# A minibinder against a Pseudomonas transglutaminase-like protein

The target is a transglutaminase-like domain-containing protein from Pseudomonas, possibly a single domain of it.

Target sequence: MAHELHQLLSVYEAAPVECDGFVRLAHTALVNAGIQHRCLFGRVSSSDGATVSPVHLWIELEDGSLVDYRARMWLGEVTTVPHGIFNPADFPEWRYEGVQVDVPVASSALVAILTAPMPVFA

Starting binder: MTEKELKELMKKGLVKEAAKLIFKGAKNSEERKKYLKIFKKFLKKRFGLSSEEADKAIEELKEMN

Predicted complex (target, then binder):
């Protein structure tokens, strides 16, 4: 269920990591939950070809939905850029093109390190 | 890249950035070994890790860079 999947993954939205760290955390959570998925490595481009992201990582779910909480940092903080868990057909302005990559499951120590809040210092 | 920069990143909690400095920014293997010793001590204290847990996490951070 998309709601349960959102709850599972949205806890990492605030983690101080880029797309590679997010995919490592999300992959680990999906494996632990027994949810089939693929980790993808590639680029996101506008349909007119004018904008192409740097190298990017995201997740594709079994139903073809994508998981990408980090596209907006490069493509703009606007609703036309996908964010979260979404059907790529709903975002025809953007093309996700990539290849499957193997991402290791993170140890509990690594999860703690990657999700630790930024300390506040005087 | 200096020991001071490493300590500043660790003090700020920028652990992934500190690992990147060690694996991509160290001048040579001796400097990297020195920084890894400092970094491991920090991880053990900050996250309550055993030496084995810290070594595994460091290897995982290396693989991410």
């Amino acid at each position: 269920m998309a709601h349960e999947l959102h709850q599972l993954l949205s806890v990492y939205e605030a983690a101080p990591v880029e797309c590679d760290g997010f995919v490592r955390l999300a992959h680990t959570a999906l494996v632990n939950a027994g949810i089939q998925h693929r980790c993808l490595f590639g680029r996101v481009s506008s349909s007119d070809g004018a904008t192409v992201s740097p190298v990017h990582l995201w997740i594709e779910l079994e139903d073809g939905s994508l998981v990408d909480y980090r596209a907006r940092m490069w493509l703009g903080e606007v609703t036309t850029v996908p964010h979260g868990i979404f059907n790529p057909a709903d975002f025809p302005e953007w093309r996700y093109e990539g290849v499957q990559v193997d991402v290791p499951v993170a140890s509990s120590a690594l999860v703690a390190i990657l999700t630790a809040p930024m300390p506040v210092f005087a | 890249m200096t020991e001071k920069e490493l300590k500043e990143l660790m003090k700020k909690g920028l652990v992934k950035e500190a690992a990147k400095l060690i694996f991509k920014g160290a001048k040579n293997s001796e400097e990297r070994k020195k920084y890894l010793k400092i970094f491991k001590k920090f991880l053990k204290k900050r996250f309550g890790l055993s030496s084995e847990e810290a070594d595994k996490a460091i290897e995982e951070l290396k693989e991410m860079n």

Every structure and outcome here reflects a computer prediction of the interface, and none comes from an experiment.

## The binder helices around target L110 and I113

The binder mutations V15H and E60A together rank far lower than the starting design, which remains the template, the best design so far. In the template, V15 in helix 2 packs against target I113, while E60 in helix 4 forms a salt bridge with target R24 and hydrogen-bonds to target S107. The mutant has no reliable pose. Alanine cannot make those polar bonds, and histidine may crowd I113, but the effects cannot be separated.

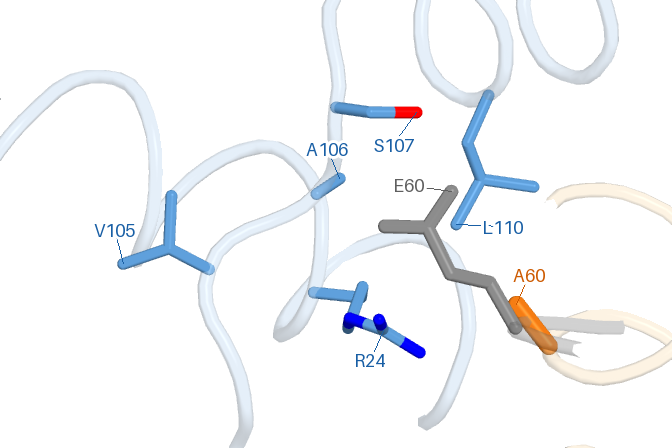
E60A near target R24, S107 and L110, with the old side chain in gray, the new one in orange and target residues in blue. Throughout, dashed lines are the polar contacts of just the one model drawn; the text counts only contacts that most of the models share.

With R46Q and A57G, computed binding goes down. Binder R46 in helix 3 grazes target A116 and P117, whereas glutamine makes no lasting contact. In helix 4, A57 and its replacement both touch the target only lightly. Glycine may weaken that helix, though either mutation could be responsible.

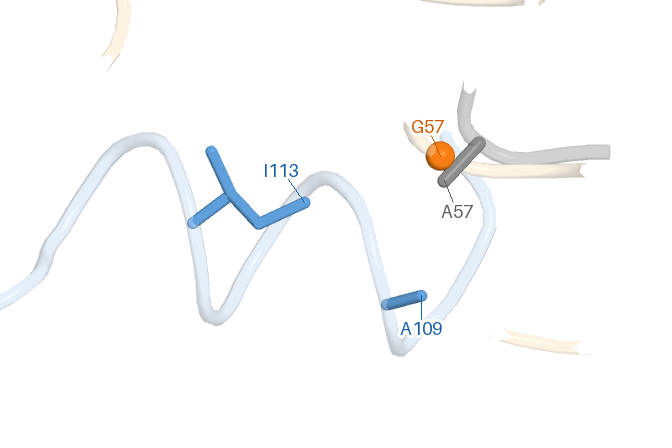
A57G beside target A109 and I113.

K34R is predicted to be beneficial, and this mutant becomes the template. Neither lysine nor arginine at this helix 3 position makes steady contact with the target, so the contacts do not explain the gain.

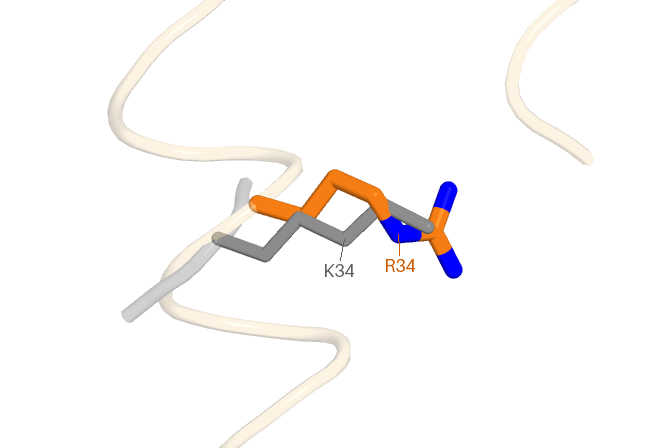
K34R, with no target residue near enough to draw.

M64L ranks worse than the new template. Leucine in helix 4 packs against target L110 and L114, as methionine does. Elsewhere, binder E63 gains a salt bridge to target R24 and binder K16 loses one to target D20. Flexible methionine may fit between the leucines more easily than a branched side chain.

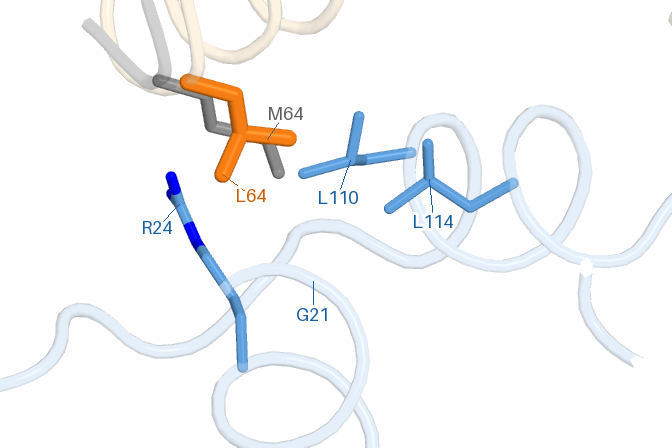
M64L with target G21, R24, L110 and L114.

The binder pair K24R and S29E is predicted to be neutral and is not kept. These positions, in helices 2 and 3, have no steady contact with the target before or after, which is consistent with the unchanged rank.

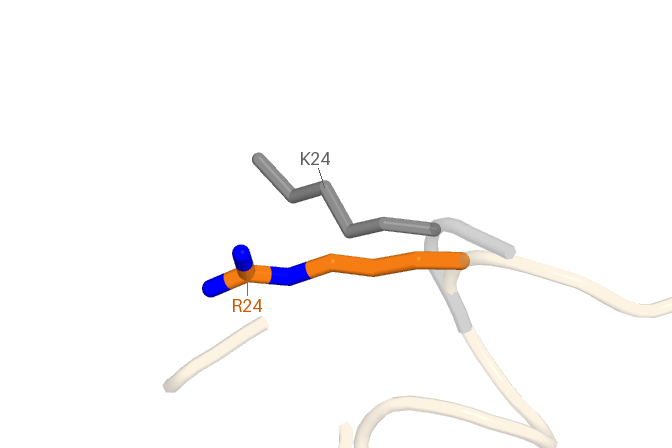
Binder K24R, with no target residue in drawing range.

Combining F47Y with M64K is predicted to destabilize the complex severely. No dependable pose emerges. In the template, F47 in helix 3 covers target A112, I113 and A116, and M64 lies on target L110 and L114. A hydroxyl and a charge could each be costly to bury against such nonpolar surfaces.

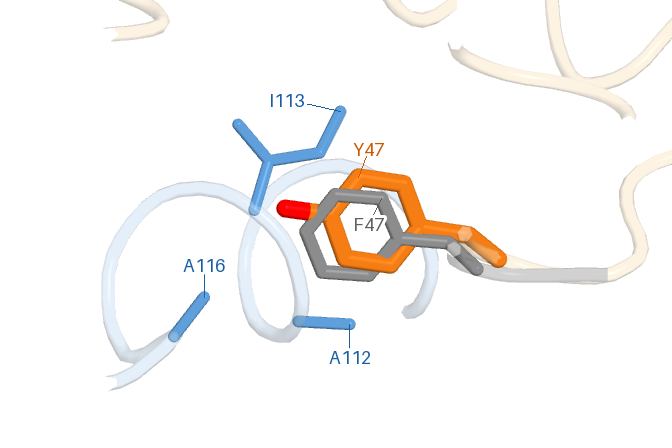
F47Y beside target A112, I113 and A116.

## The hydrophobic patch and its flanking loops

K16Q with K44M leaves computed binding about the same, and the template stands. Binder position 16, in helix 2, trades its salt bridge with target D20 for a hydrogen bond to the backbone of target P16 and packing against target L114. Position 44 makes no lasting contact in either form. The new interactions may roughly offset the lost ion pair.

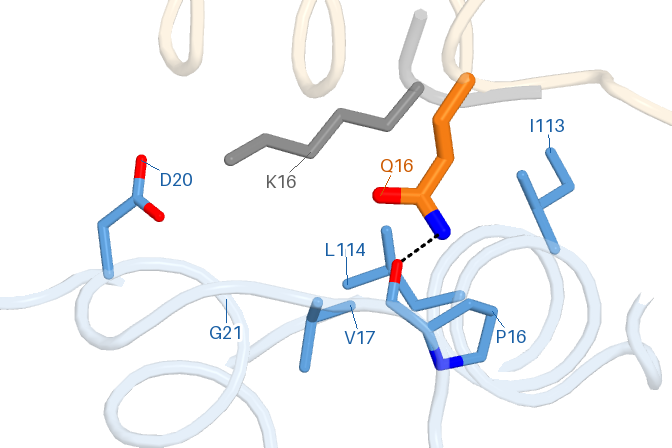
Binder K16Q near target P16, D20 and L114.

The mutant carrying E17Q and A57L ranks much lower. Binder E17 has no steady target contact in the template, and A57 just brushes target A109 and I113. The mutant cannot be placed with confidence. Leucine may be too large for the space between helix 4 and the target, although E17Q could contribute.

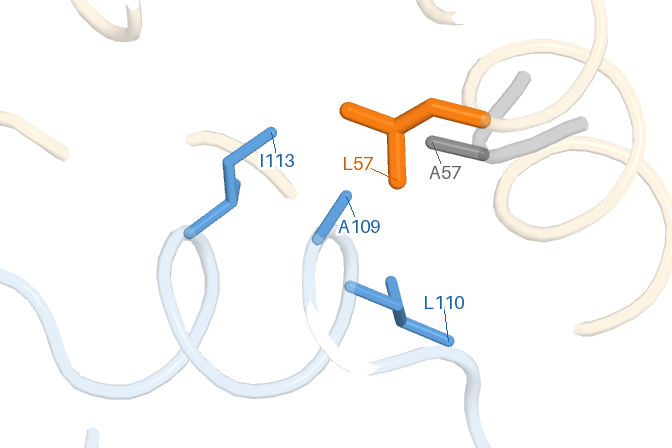
A57L facing target A109, L110 and I113.

K12W is predicted to be deleterious. Lysine in binder helix 1 only skims target M118 and P119, whereas tryptophan packs against target P119 and F121. The contacts alone do not account for the decline, and they show that added packing need not improve a design.

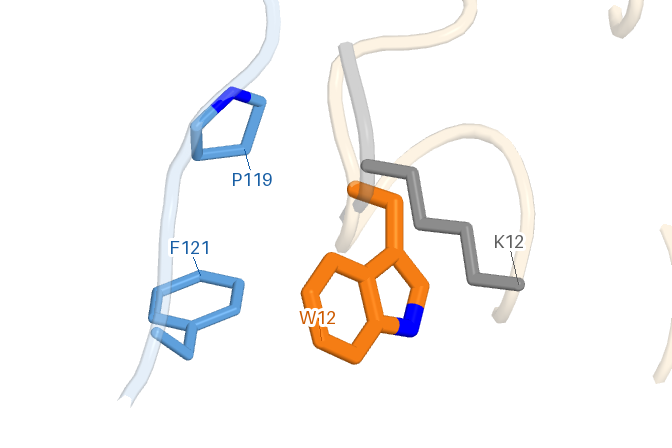
K12W next to target P119 and F121.

Computed binding also goes down with F47A. Alanine retains contact with target A112 but no longer packs on I113 or A116. Binder A57 and L61 gain packing on the target, M64 loses target L114, and binder E17 comes near the like-charged target E18. This single mutation suggests that the phenylalanine ring both covers the patch and helps seat the rest of the binder.

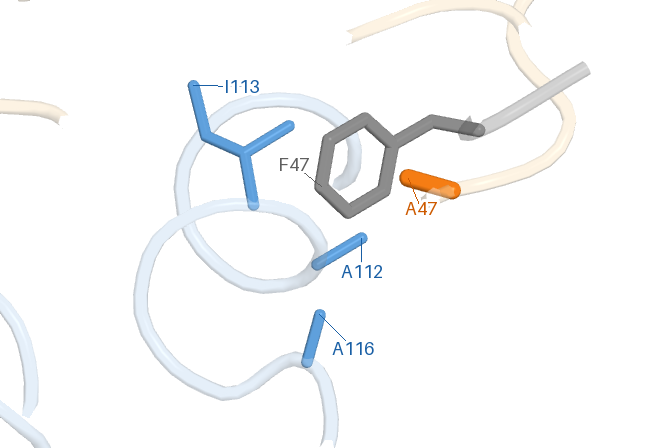
F47A with target A112, I113 and A116.

F47V plus E63Y ranks far worse. Valine keeps target A112 and I113 but loses A116, and tyrosine in helix 4 gives up the faint contact of E63 with target R24. A new hydrogen bond from binder R46 to the backbone of target P117 does not compensate. Since the drop exceeds that of F47A, the smaller side chain at 47 is probably not the whole cause.

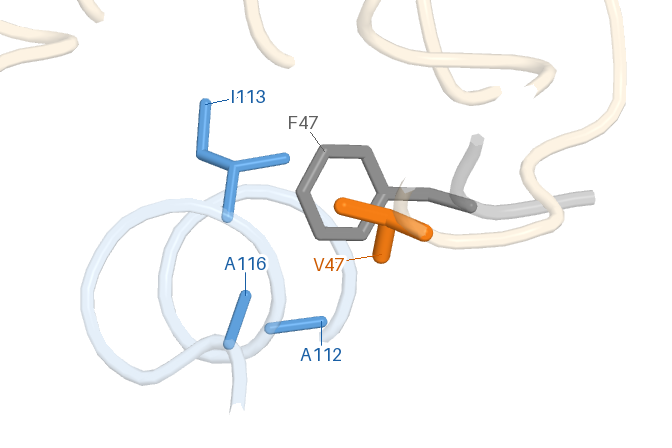
F47V with target A112, I113 and A116.

K12I ranks lower than the template. Like lysine, isoleucine makes only glancing contact with target M118 and P119. Both hydrophobic replacements fare worse here, perhaps because the position remains largely exposed to water.

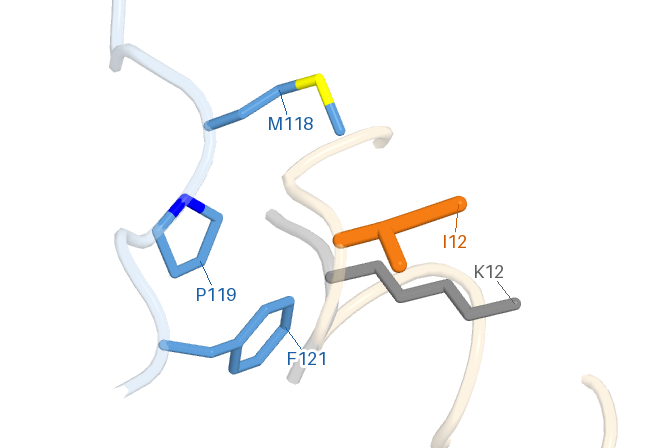
K12I near target M118, P119 and F121.

## The backbone near target L114 and the surrounding surface

Together, V15T and K16Q are predicted to stabilize the complex, and this mutant becomes the template. Threonine, similar in shape to valine, preserves the packing on target I113. Binder Q16 gives up the salt bridge to target D20, hydrogen-bonds to the backbones of target P16 and L114, and packs against L114. Binder K12, L14 and L61 also gain packing on target F121, M118 and I113, respectively. K16Q was neutral alongside K44M and made no bond to the L114 backbone there, so T15 may help position the glutamine.

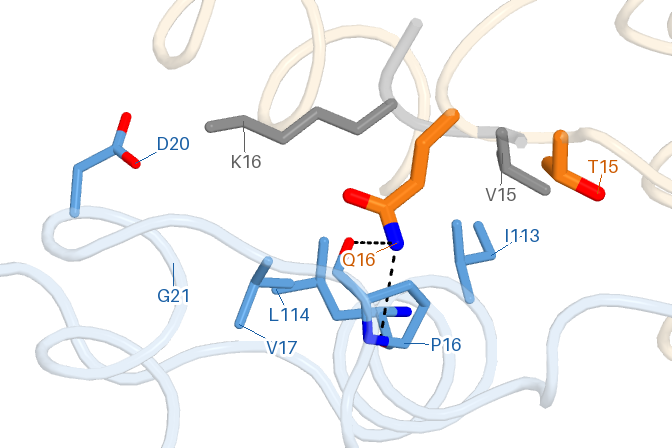
Binder V15T and K16Q near target P16, D20, I113 and L114.

K27P makes no appreciable difference to the rank and is not carried forward. Neither residue at this binder loop position has steady contact with the target. The loop seems to accept proline, although binder T15 loses its packing on target I113.

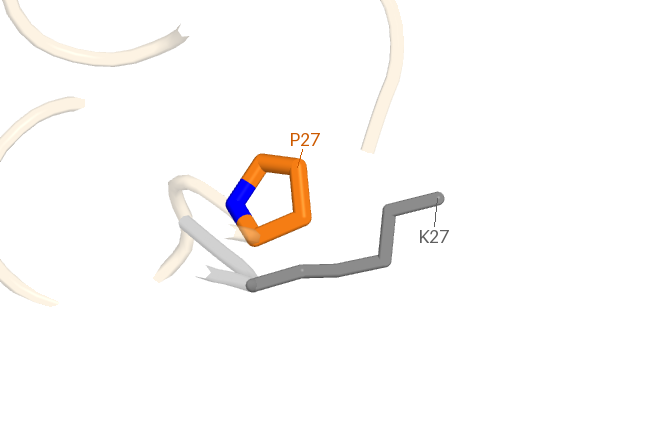
K27P, with no target residue close enough to show.

K12Q is predicted to be neutral, so the template keeps its lysine. Glutamine gives up the packing on target F121 and merely grazes target P119. Considered with the tryptophan and isoleucine mutants, this suggests that a flexible, polar side chain matters more here than contact with F121.

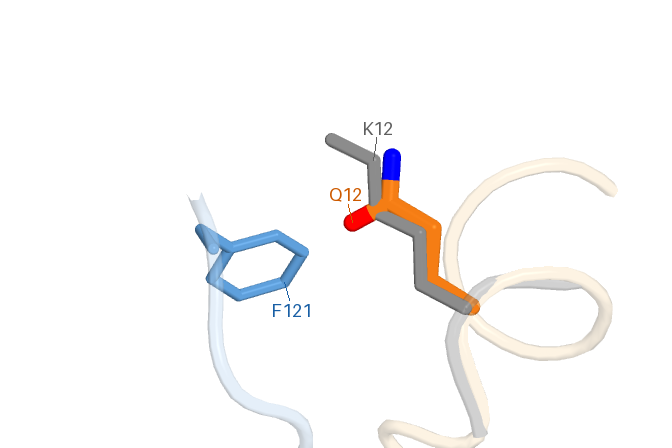
K12Q beside target F121.

Under the reversion Q16K, computed binding goes down. Lysine still packs against target L114, but the hydrogen bonds to the P16 and L114 backbones disappear, and the earlier salt bridge to target D20 does not return. This isolates a contribution from glutamine when T15 is present, most likely through the bonds made by its amide.

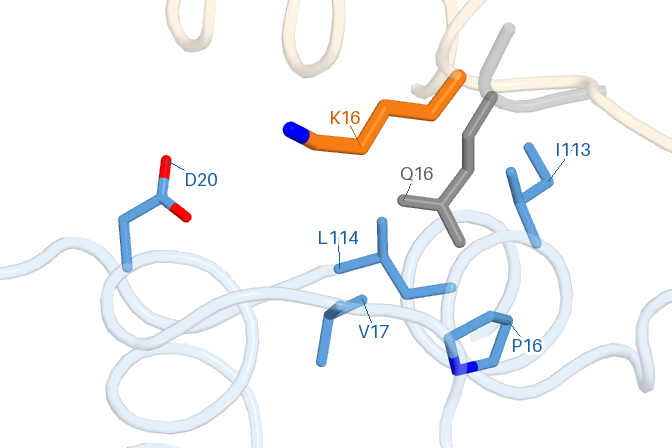
Binder Q16K near target P16, D20 and L114.

Q16F is predicted to be strongly deleterious. Phenylalanine also packs on target L114, but its ring cannot replace the amide's hydrogen bonds. It may additionally shield the target's backbone groups from water without offering them a partner, which would explain why it fares worse than lysine.

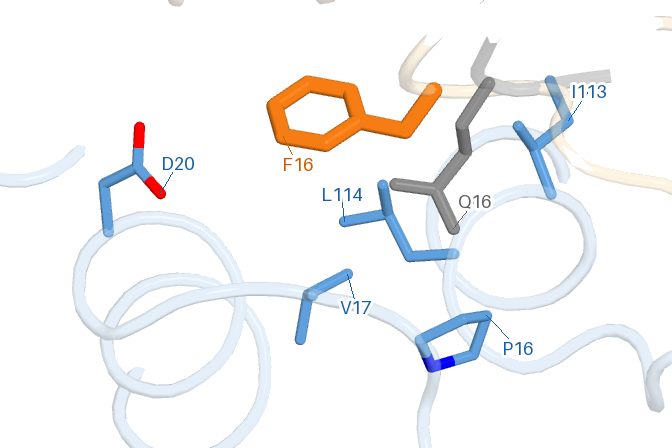
Binder Q16F near target P16, I113 and L114.

L14K and K33E together rank far lower. Lysine in the binder loop still lies against target M118, as leucine does, while position 33 in helix 3 has no steady contact either way. Binder R46 gains a hydrogen bond to the target P117 backbone, but K12 loses target F121, L61 loses target I113, and Q16 loses its bond to target P16. A charge beside M118 may unsettle the interface, though K33E cannot be excluded.

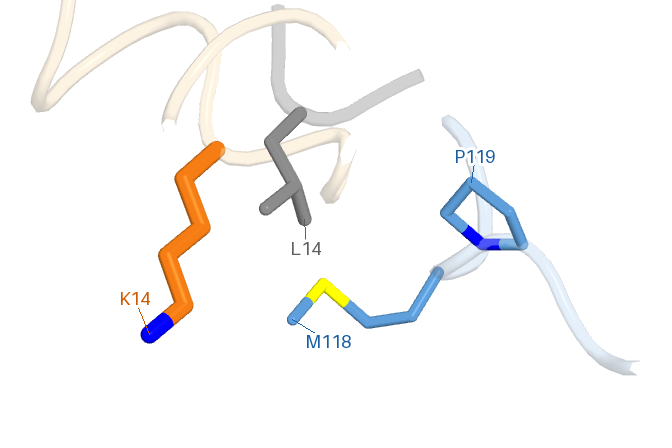
L14K beside target M118 and P119.

L61H is predicted to destabilize the complex greatly. In the template, this helix 4 leucine packs against target L110 and I113, and with histidine no trustworthy pose is found. A polar, rigid ring is probably a poor match for these aliphatic side chains.

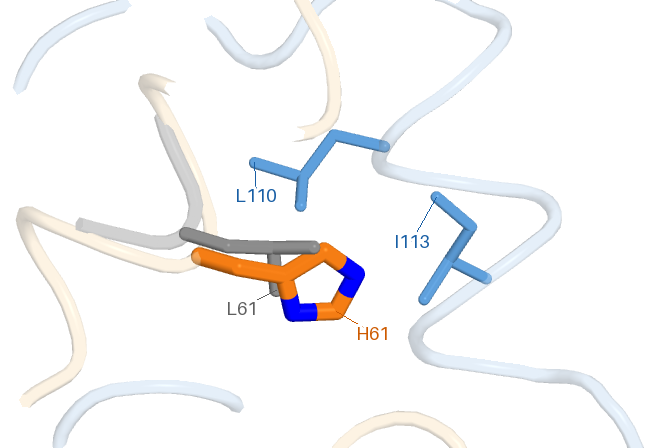
L61H laid onto the template's pose, with target L110 and I113.

## The interface as a whole

The best design carries V15T, K16Q and K34R. It ranks far higher than the starting design, and its interface is predicted with confidence.

Final binder: MTEKELKELMKKGLTQEAAKLIFKGAKNSEERKRYLKIFKKFLKKRFGLSSEEADKAIEELKEMN

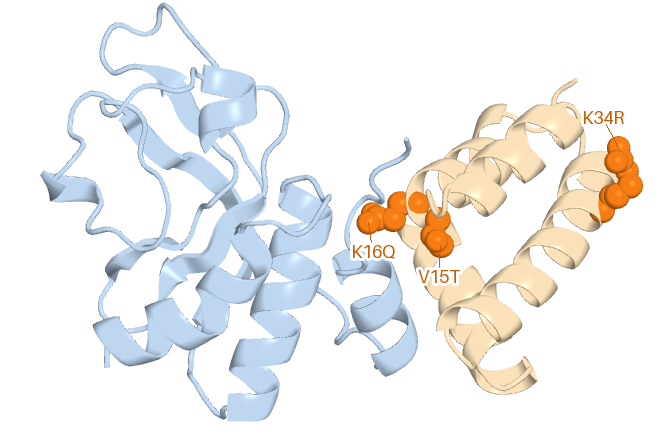
The final complex, with the target in pale blue, the binder in pale orange and the side chains that differ from the start as orange spheres.

The predictions favor a binder that covers the nonpolar face formed by target A109, L110, A112, I113, L114 and A116. Binder F47, L61 and M64 carry this packing, joined by L43 and L49, which were never varied. Single mutations support a large aromatic side chain at 47, an aliphatic one at 61 and methionine over leucine at 64. Alanine at 57 and leucine at 14, beside target M118, also appear worth keeping, though that evidence comes from double mutants.

Around this patch, the predictions favor well-placed polar groups. Binder Q16, accompanied by T15, bonds to the target backbone at P16 and L114. Binder E60 engages target R24 and S107, although its contribution was never isolated. Position 12 does best with lysine or glutamine, and arginine is preferred at 34 for reasons the contacts do not reveal.

The changes to avoid are a smaller side chain at 47, polar or charged groups on the hydrophobic patch, loss of the amide at 16, and hydrophobic replacements at 12, even when they add contact.